Engineer: Which surface of the target does this nanobody cover? The target is a helix-turn-helix domain-containing protein from Lactobacillaceae.

Target sequence: MKIQTLTKEEQRLISFLPAGAERPRSQSELAALLYGNASNENKRKVRKLVNQSILDGAPVGSLHRSYNAGYFLITNEDERLAALQTLRTQSSSLIKRADKLRRTALWTN

Starting nanobody: QVQLVETGGGLVQPGGSLRLSCTASGFTFEITMMTWYRQAPGKQRELVAVILSEGNSTNYTDSVRGRFTISRDNTKNMVYLQMNSLKPEDTAVYYCNVNAGSSWGQGTQVTVSS

The two are predicted to dock like this:
């Protein structure tokens, strides 16, 4: 069985993530830590890095609450399930909106 | 093929110290991130410490920060967890893991009790 390997950049991301969901670190803070400043370009790099790290098997979670948004290192199963639910809810909402648009026939003759 | 063997557990009094070791084989150790987890009876497995492949960047859960130190020796394919100022709530089976993956060893029991 082959071990999924994290890149050095992904490993560095993990070193800056707070452990647990209580105080997640914002993408602006991570951009400053990883890349030197919180420019829009660097914030986009953080989002891409987080997404790729999850695909590569890293235990990275996200919170999208209005007053406590950011990323964290998943420390237990409850946190993993909560992070999964966040992703699943957004995917389901996108699918529902796409289904509504597909059924819109206002411009078909 | 991936093998992870944890040793060094035991019974200690509160305030005591233990050093856990993990021997790893079946993969390219020096390019991996290594992690210590623990599982107490009736609790879910939880992350304790993370060490990056080059050994100079670490992360810890808040409950052990300042008391535990993770380290590695890439020439011996070994990861260590130095546990100081042990408390009863540190009682658990401790496991090492590679890149937070799915392969687990048998673990090593740490019991902190008077």
């Amino acid at each position: 069985m082959k071990i999924q390997t994290l890149t050095k950049e992904e490993q560095r991301l993990i070193s800056f993530l707070p452990a647990g969901a209580e105080r997640p670190r914002s993408q602006s803070e991570l951009a400053a830590l990883l890349y030197g400043n919180a420019s829009n370009e660097n914030k986009r790099k953080v989002r891409k890095l987080v997404n790729q790290s999850i695909l590569d098997g890293a235990p990275v979670g996200s919170l999208h609450r209005s007053y406590n948004a950011g990323y964290f290192l998943i420390t237990n199963e409850d946190e993993r399930l909560a992070a999964l639910q966040t992703l699943r809810t957004q995917s389901s909402s996108l699918i529902k909106r796409a289904d509504k648009l597909r059924r819109t026939a206002l411009w078909t003759n | 093929q991936v093998q992870l063997v944890e040793t060094g557990g035991g019974l200690v009094q509160p305030g005591g110290s233990l050093r856990l070791s993990c021997t790893a084989s079946g993969f390219t150790f020096e390019i991996t991130m290594m992690t210590w987890y623990r599982q107490a009876p009736g609790k879910q497995r939880e992350l304790v410490a993370v060490i990056l492949s080059e050994g100079n960047s670490t992360n810890y859960t808040d409950s052990v920060r300042g008391r535990f130190t993770i380290s590695r020796d890439n020439t011996k394919n070994m990861v260590y967890l130095q546990m100081n100022s042990l408390k009863p709530e540190d009682t658990a089976v401790y496991y090492c893991n590679v890149n937070a993956g799915s392969s687990w060893g048998q673990g090593t029991q740490v019991t902190v009790s008077s």

Analyst: It covers the N-terminal loop around Ile3 and Leu6, the helix bearing Lys8, Gln11, Ile14 and Ser15, the loop at Pro59, and the stretch from Leu73 to Asp78. The nanobody's CDR loops meet the first three regions, while its framework meets the last. Numbering is sequential along each chain, without antibody conventions. Every structure and binding change here is a computed prediction, unconfirmed by measurement.

Engineer: The starting nanobody is our working design, and all substitutions are in the binder. What about asparagine 99 to glutamate, in CDR3?

Analyst: Asn99 hydrogen bonds to the backbone of target Gln4. The modelled interface is essentially unchanged. Glutamate lies against target Thr5 and bonds to the Leu6 backbone instead, while binder Ala100 leaves target Pro59. It looks like an even trade.

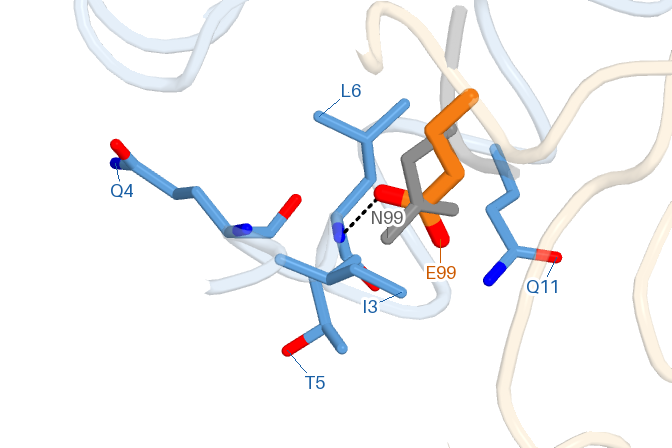
Asparagine 99 to glutamate near target Gln4, Thr5 and Leu6, with the old side chain gray, the new one orange and target residues blue. Here and below, any dashes link polar atoms that lie close in one sampled model; some don't hold up in repeat predictions, and the text doesn't count them.

Engineer: And serine 53 to aspartate, in CDR2?

Analyst: Ser53 hydrogen bonds to target Gln11 through its side chain and backbone. The substitution is computed to be neutral. Aspartate keeps a bond to Gln11 and forms a salt bridge with target Lys8, but the lost backbone bond may offset that.

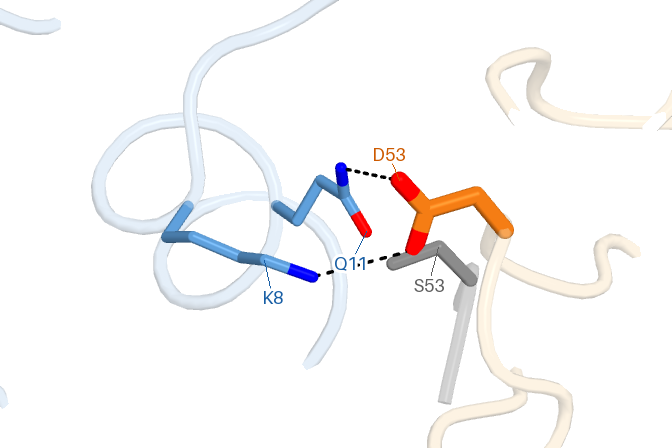
Serine 53 to aspartate, with target Lys8 and Gln11.

Engineer: What does alanine 100 to leucine do?

Analyst: Ala100, in CDR3, rests on target Pro59. The prediction hardly moves. Leucine rests on the same proline, so its extra bulk apparently finds nothing new to cover.

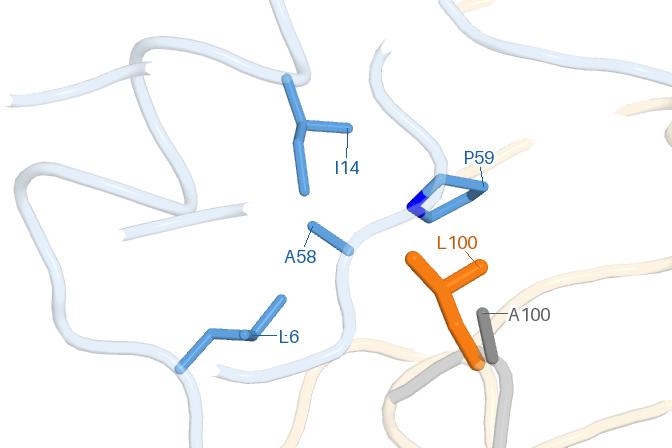
Alanine 100 to leucine, near target Ala58 and Pro59.

Engineer: In CDR1, how does threonine 32 to lysine fare?

Analyst: Thr32 only grazes target Gln11. The modelled interface holds level. Lysine reaches target Ile3 and hydrogen bonds to Thr5, while binder Met33 loses touch with Gln11. Added contacts need not bring a net gain.

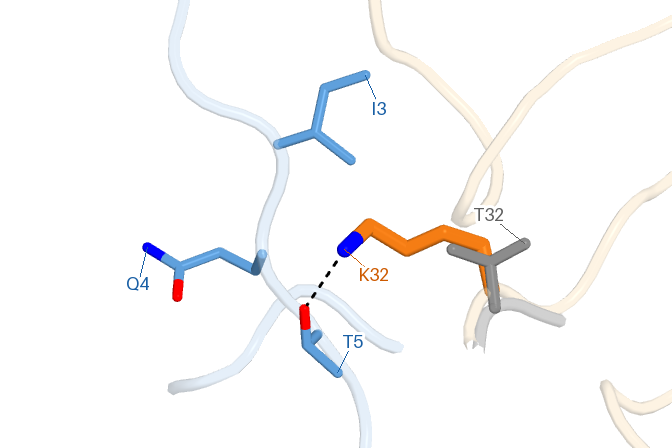
Threonine 32 to lysine, beside target Ile3, Gln4 and Thr5.

Engineer: What about asparagine 59 to aspartate?

Analyst: Binder Asn59, in CDR2, hydrogen bonds to the backbone at target Ile14 and Leu17. The modelled interface deteriorates, and the mutant has no reliable docked position. Aspartate cannot donate hydrogen bonds as the amide can, and its charge probably sits poorly near backbone carbonyls and nonpolar side chains.

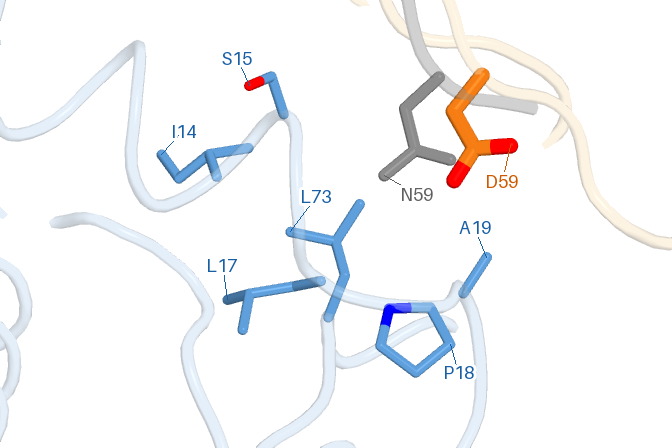
Asparagine 59 to aspartate, near target Ile14, Leu17 and Leu73.

Engineer: How about threonine 28 to isoleucine?

Analyst: Thr28, in CDR1, makes no consistent contact with the target. The computed effect is negligible. Isoleucine also stays clear, so its hydrophobic surface has no partner, and binder Met33 slips off target Gln11 without evident cost.

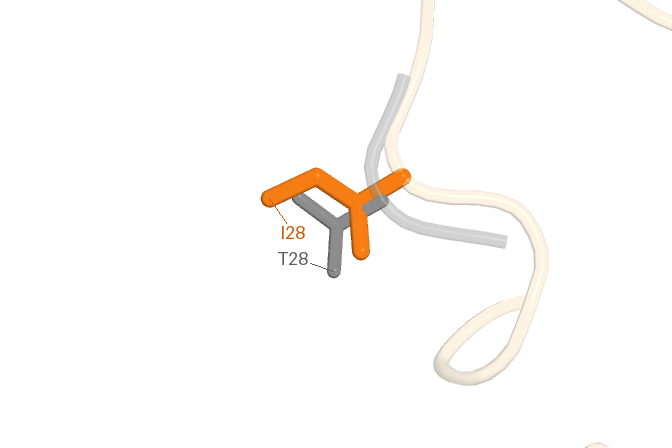
Threonine 28 to isoleucine, with no target residue close enough to draw.

Engineer: And threonine 32 to serine?

Analyst: This is the threonine that brushes target Gln11. The mutant is predicted to be on a par with the working design. Serine has no lasting target contact, suggesting that threonine's methyl group contributes little in this pose.

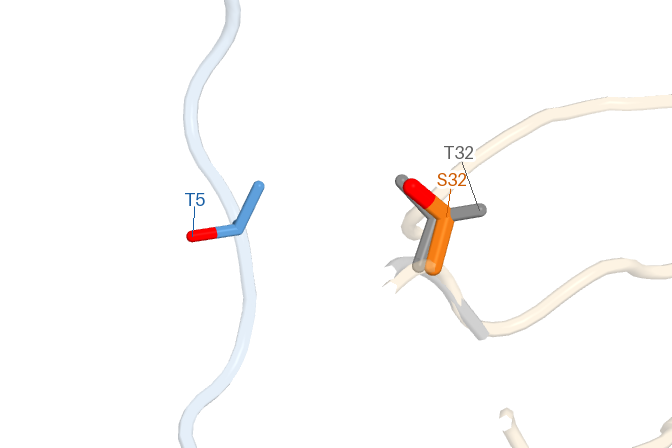
Threonine 32 to serine, with target Thr5.

Engineer: What happens with serine 53 to asparagine?

Analyst: Ser53 offers its hydroxyl and backbone to target Gln11. The modelled interface neither improves nor deteriorates. Asparagine still bonds to Gln11, which may be enough here. Elsewhere, binder Asn59 gains contact with target Leu73, and binder Met33 parts from target Gln11 and Ile14.

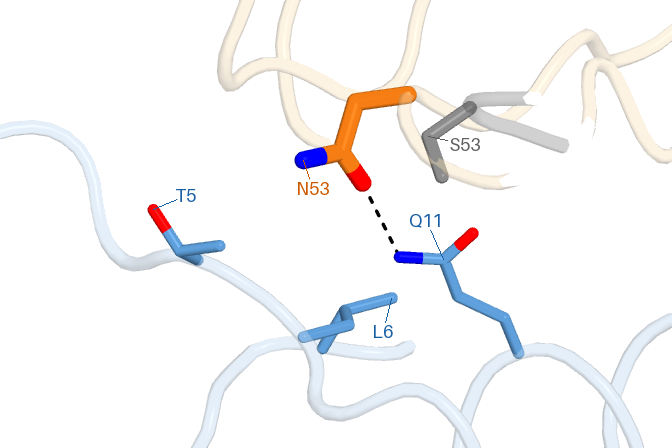
Serine 53 to asparagine, near target Thr5, Leu6 and Gln11.

Engineer: Suppose the side chain goes altogether, with threonine 32 to glycine?

Analyst: That removes a side chain at the fringe of target Gln11, and it is computed to make no real difference. Glycine still skims Gln11, though binder Met33 loses that contact. The pose seems not to depend on the threonine.

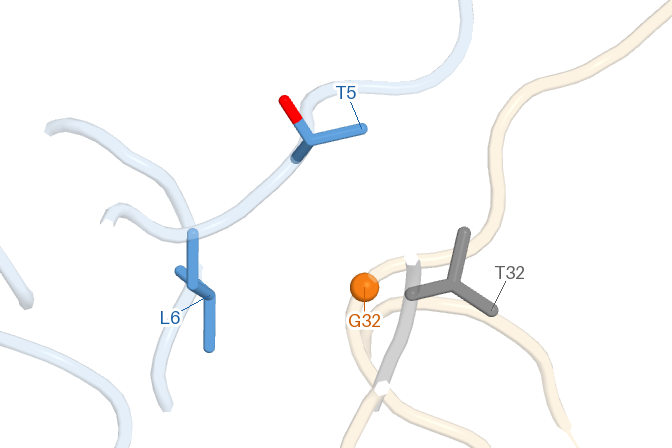
Threonine 32 to glycine, beside target Thr5 and Leu6.

Engineer: Next door, what about isoleucine 31 to leucine?

Analyst: Ile31 also has just a glancing contact with target Gln11. The predicted interface stays much the same. Leucine touches it as lightly, so branching probably matters little here.

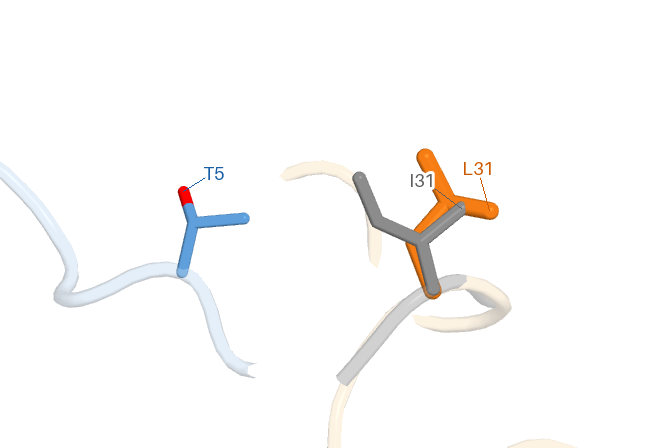
Isoleucine 31 to leucine, with target Thr5.

Engineer: And methionine 33 to asparagine?

Analyst: Met33, in CDR1, nestles against target Leu6, Gln11 and Ile14. The substitution is computed to be strongly unfavorable, and no dependable pose emerges. A short polar amide probably cannot replace a long, flexible nonpolar chain against leucine and isoleucine.

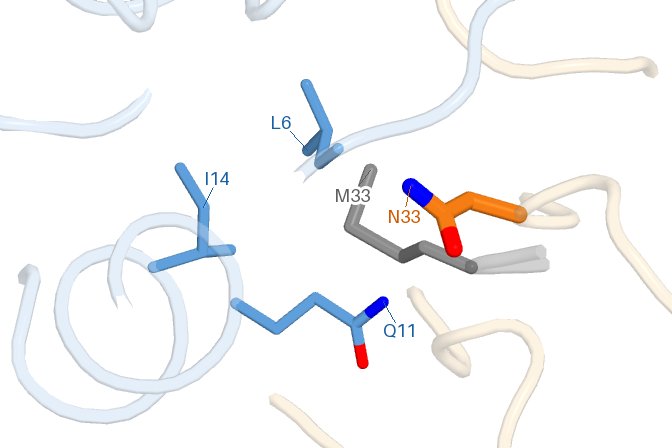
Methionine 33 to asparagine, among target Leu6, Gln11 and Ile14.

Engineer: What comes of asparagine 99 to valine?

Analyst: It gives up the hydrogen bond from Asn99 to the target's Gln4 backbone. The modelled interface improves, and this mutant becomes the working design. Valine settles on target Pro59, binder Ala100 shifts from that proline to target Gly57, and binder Thr61 meets target Thr75. A compact side chain seems to fit this loop better than asparagine or glutamate.

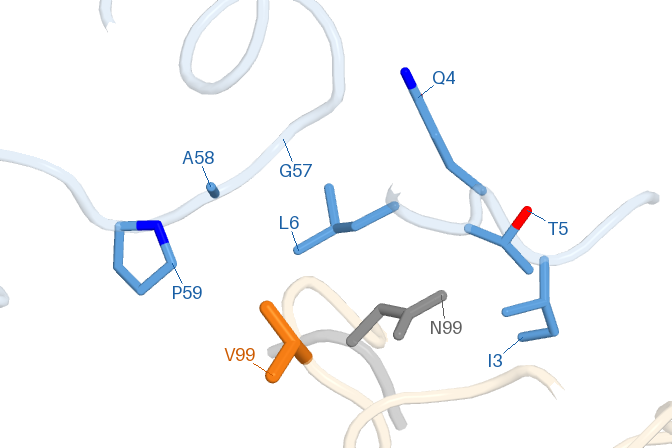
Asparagine 99 to valine, with target Gln4, Leu6, Gly57 and Pro59.

Engineer: With Val99 in place, what about serine 53 to tyrosine?

Analyst: Ser53 is still hydrogen bonded to target Gln11. This substitution is computed to be unfavorable. The ring lies on target Lys8 and Gln11 without those bonds. Although the backbone of binder Met33 gains a bond to Gln11, binder Glu54 loses its salt bridge to Lys8, and binder Ile31 and Leu52 leave target Thr5 and Ser15, respectively. Tyrosine is probably too bulky for a site that accepts small polar residues.

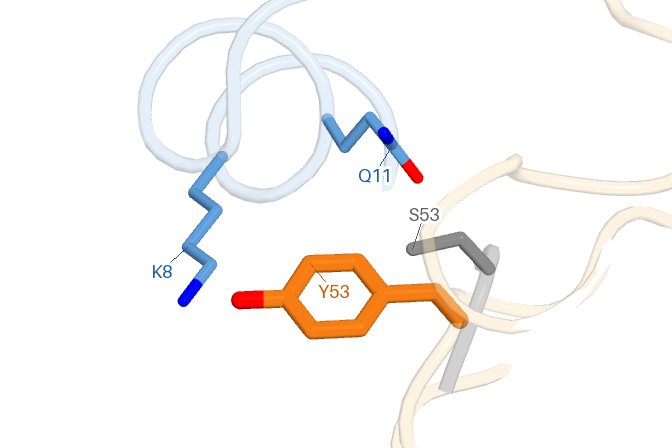
Serine 53 to tyrosine, against target Lys8 and Gln11.

Engineer: How does phenylalanine 29 to aspartate fare?

Analyst: Phe29, in CDR1, has no persistent target contact. The change is computed to be favorable, so Asp29 joins Val99 in the working design. Aspartate lies against target Ile3 and hydrogen bonds to its backbone. Binder Thr32 now meets target Thr5 and Leu6, bonding to the Leu6 backbone, while binder Val2, Ile31 and Met33 lose contacts with target Ile3, Thr5 and Gln11, respectively. The gain may come from CDR1 reseating along the target's N-terminal loop.

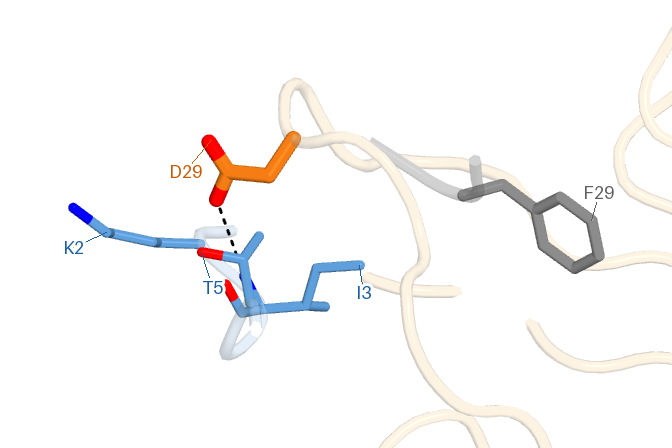
Phenylalanine 29 to aspartate near target Lys2, Ile3 and Thr5, with the old binder laid onto the new pose.

Engineer: And asparagine 59 to isoleucine?

Analyst: Binder Asn59 at this point bonds to the backbone of target Leu17. The modelled interface improves, and the working design takes on Ile59. It presses against target Ile14 and Leu73, although binder Thr61 leaves target Thr75 and binder Val98 leaves target Ile3. Covering that hydrophobic patch is probably worth more than the hydrogen bond, which would also fit aspartate's poor result.

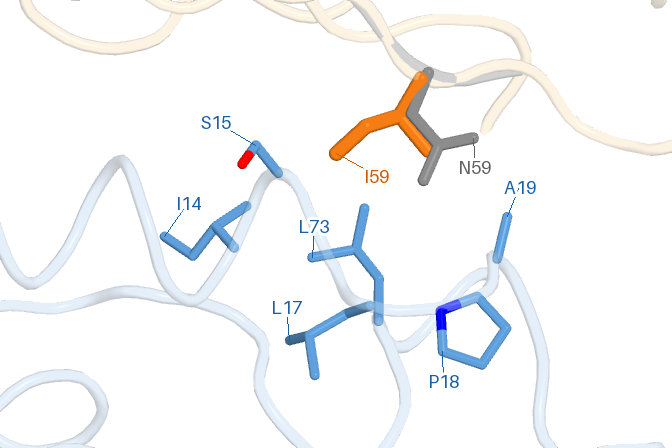
Asparagine 59 to isoleucine, near target Ile14, Leu17 and Leu73.

Engineer: What about methionine 33 to alanine?

Analyst: Met33 now spans target Leu6 and Pro59. With alanine, the modelled interface deteriorates. The methyl group scarcely reaches Leu6, and binder Asp29 loses its bond to target Ile3, though binder Val2 regains contact there. Together with the asparagine mutant, this suggests the site needs length as well as nonpolar character.

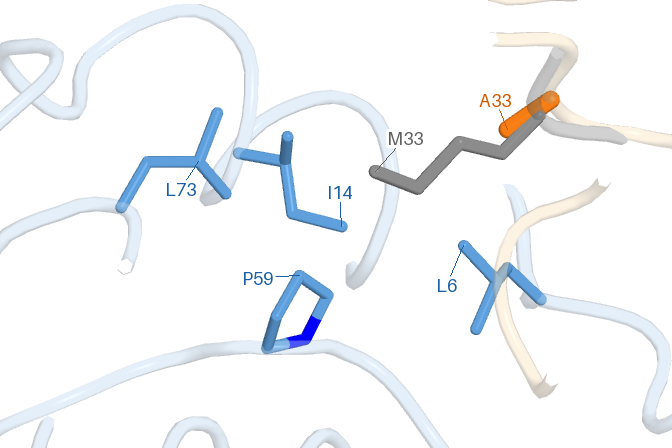
Methionine 33 to alanine, with target Leu6, Ile14 and Pro59.

Engineer: What does isoleucine 59 to phenylalanine do?

Analyst: Binder Ile59 bridges target Ile14 and Leu73. The substitution is computed to be unfavorable, so isoleucine stays. The ring touches target Ile14 and Ser15 but misses Leu73. Shape evidently counts alongside hydrophobicity.

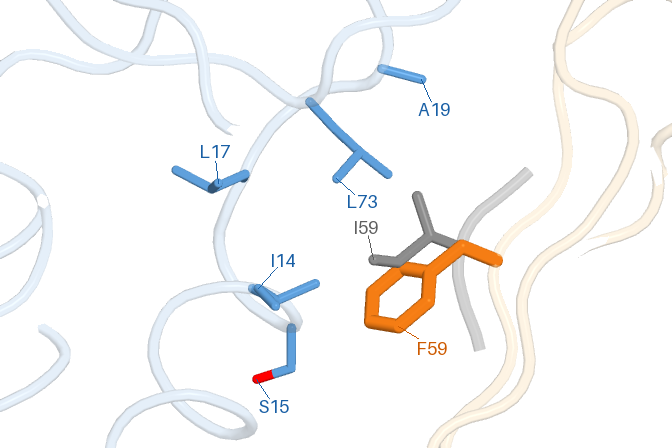
Isoleucine 59 to phenylalanine, near target Ile14, Ser15 and Leu73.

Engineer: And valine 99 to threonine?

Analyst: Val99 now sits against target Gln4 and Gly57. The modelled interface is about level, and valine is retained. Threonine leans on target Leu6 instead. Since the two side chains share a small, branched shape, that may matter more than being wholly nonpolar.

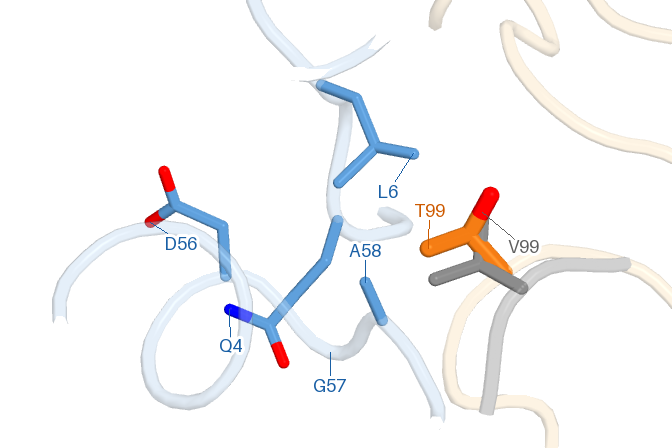
Valine 99 to threonine, with target Gln4, Leu6 and Gly57.

Engineer: Which design comes out best overall?

Analyst: The one combining asparagine 99 to valine, phenylalanine 29 to aspartate and asparagine 59 to isoleucine. Its interface is confidently modelled and is computed to be far more favorable than the starting one.

Final nanobody: QVQLVETGGGLVQPGGSLRLSCTASGFTDEITMMTWYRQAPGKQRELVAVILSEGNSTIYTDSVRGRFTISRDNTKNMVYLQMNSLKPEDTAVYYCNVVAGSSWGQGTQVTVSS

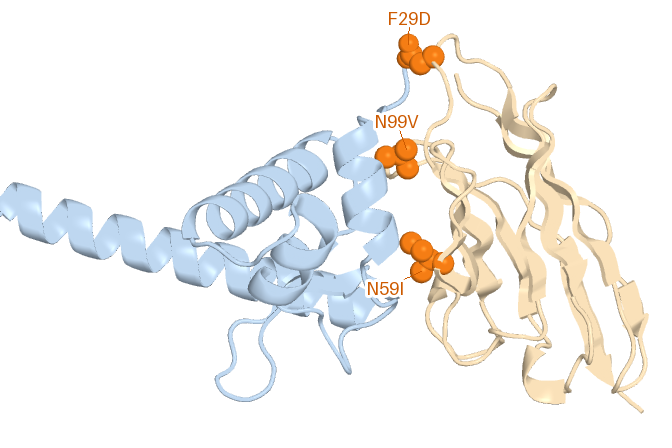
The final complex, with the target pale blue, the binder pale orange and side chains that differ from the start as orange spheres.

Engineer: So what does this target want from a binder?

Analyst: The predictions favor nonpolar side chains of the right shape at two sites: a long one such as methionine at binder position 33, over target Leu6 and Pro59, and isoleucine at binder position 59, across target Ile14 and Leu73. Binder position 99 suits a small branched residue, valine or threonine.

They also favor hydrogen bonds to the target's N-terminal backbone, from binder Asp29 to Ile3 and binder Thr32 to Leu6, and a small polar residue at binder position 53 facing target Gln11. Binder Gln44 and Leu47 hold the target's Leu73 to Asp78 stretch in both the starting and final models, though no substitution tests them.

The substitutions tried at binder positions 28, 31, 32 and 100 make little predicted difference, but all precede the reseating of CDR1. What the predictions argue against in the binder is a short side chain at 33, aspartate or phenylalanine at 59, and a bulky ring at 53.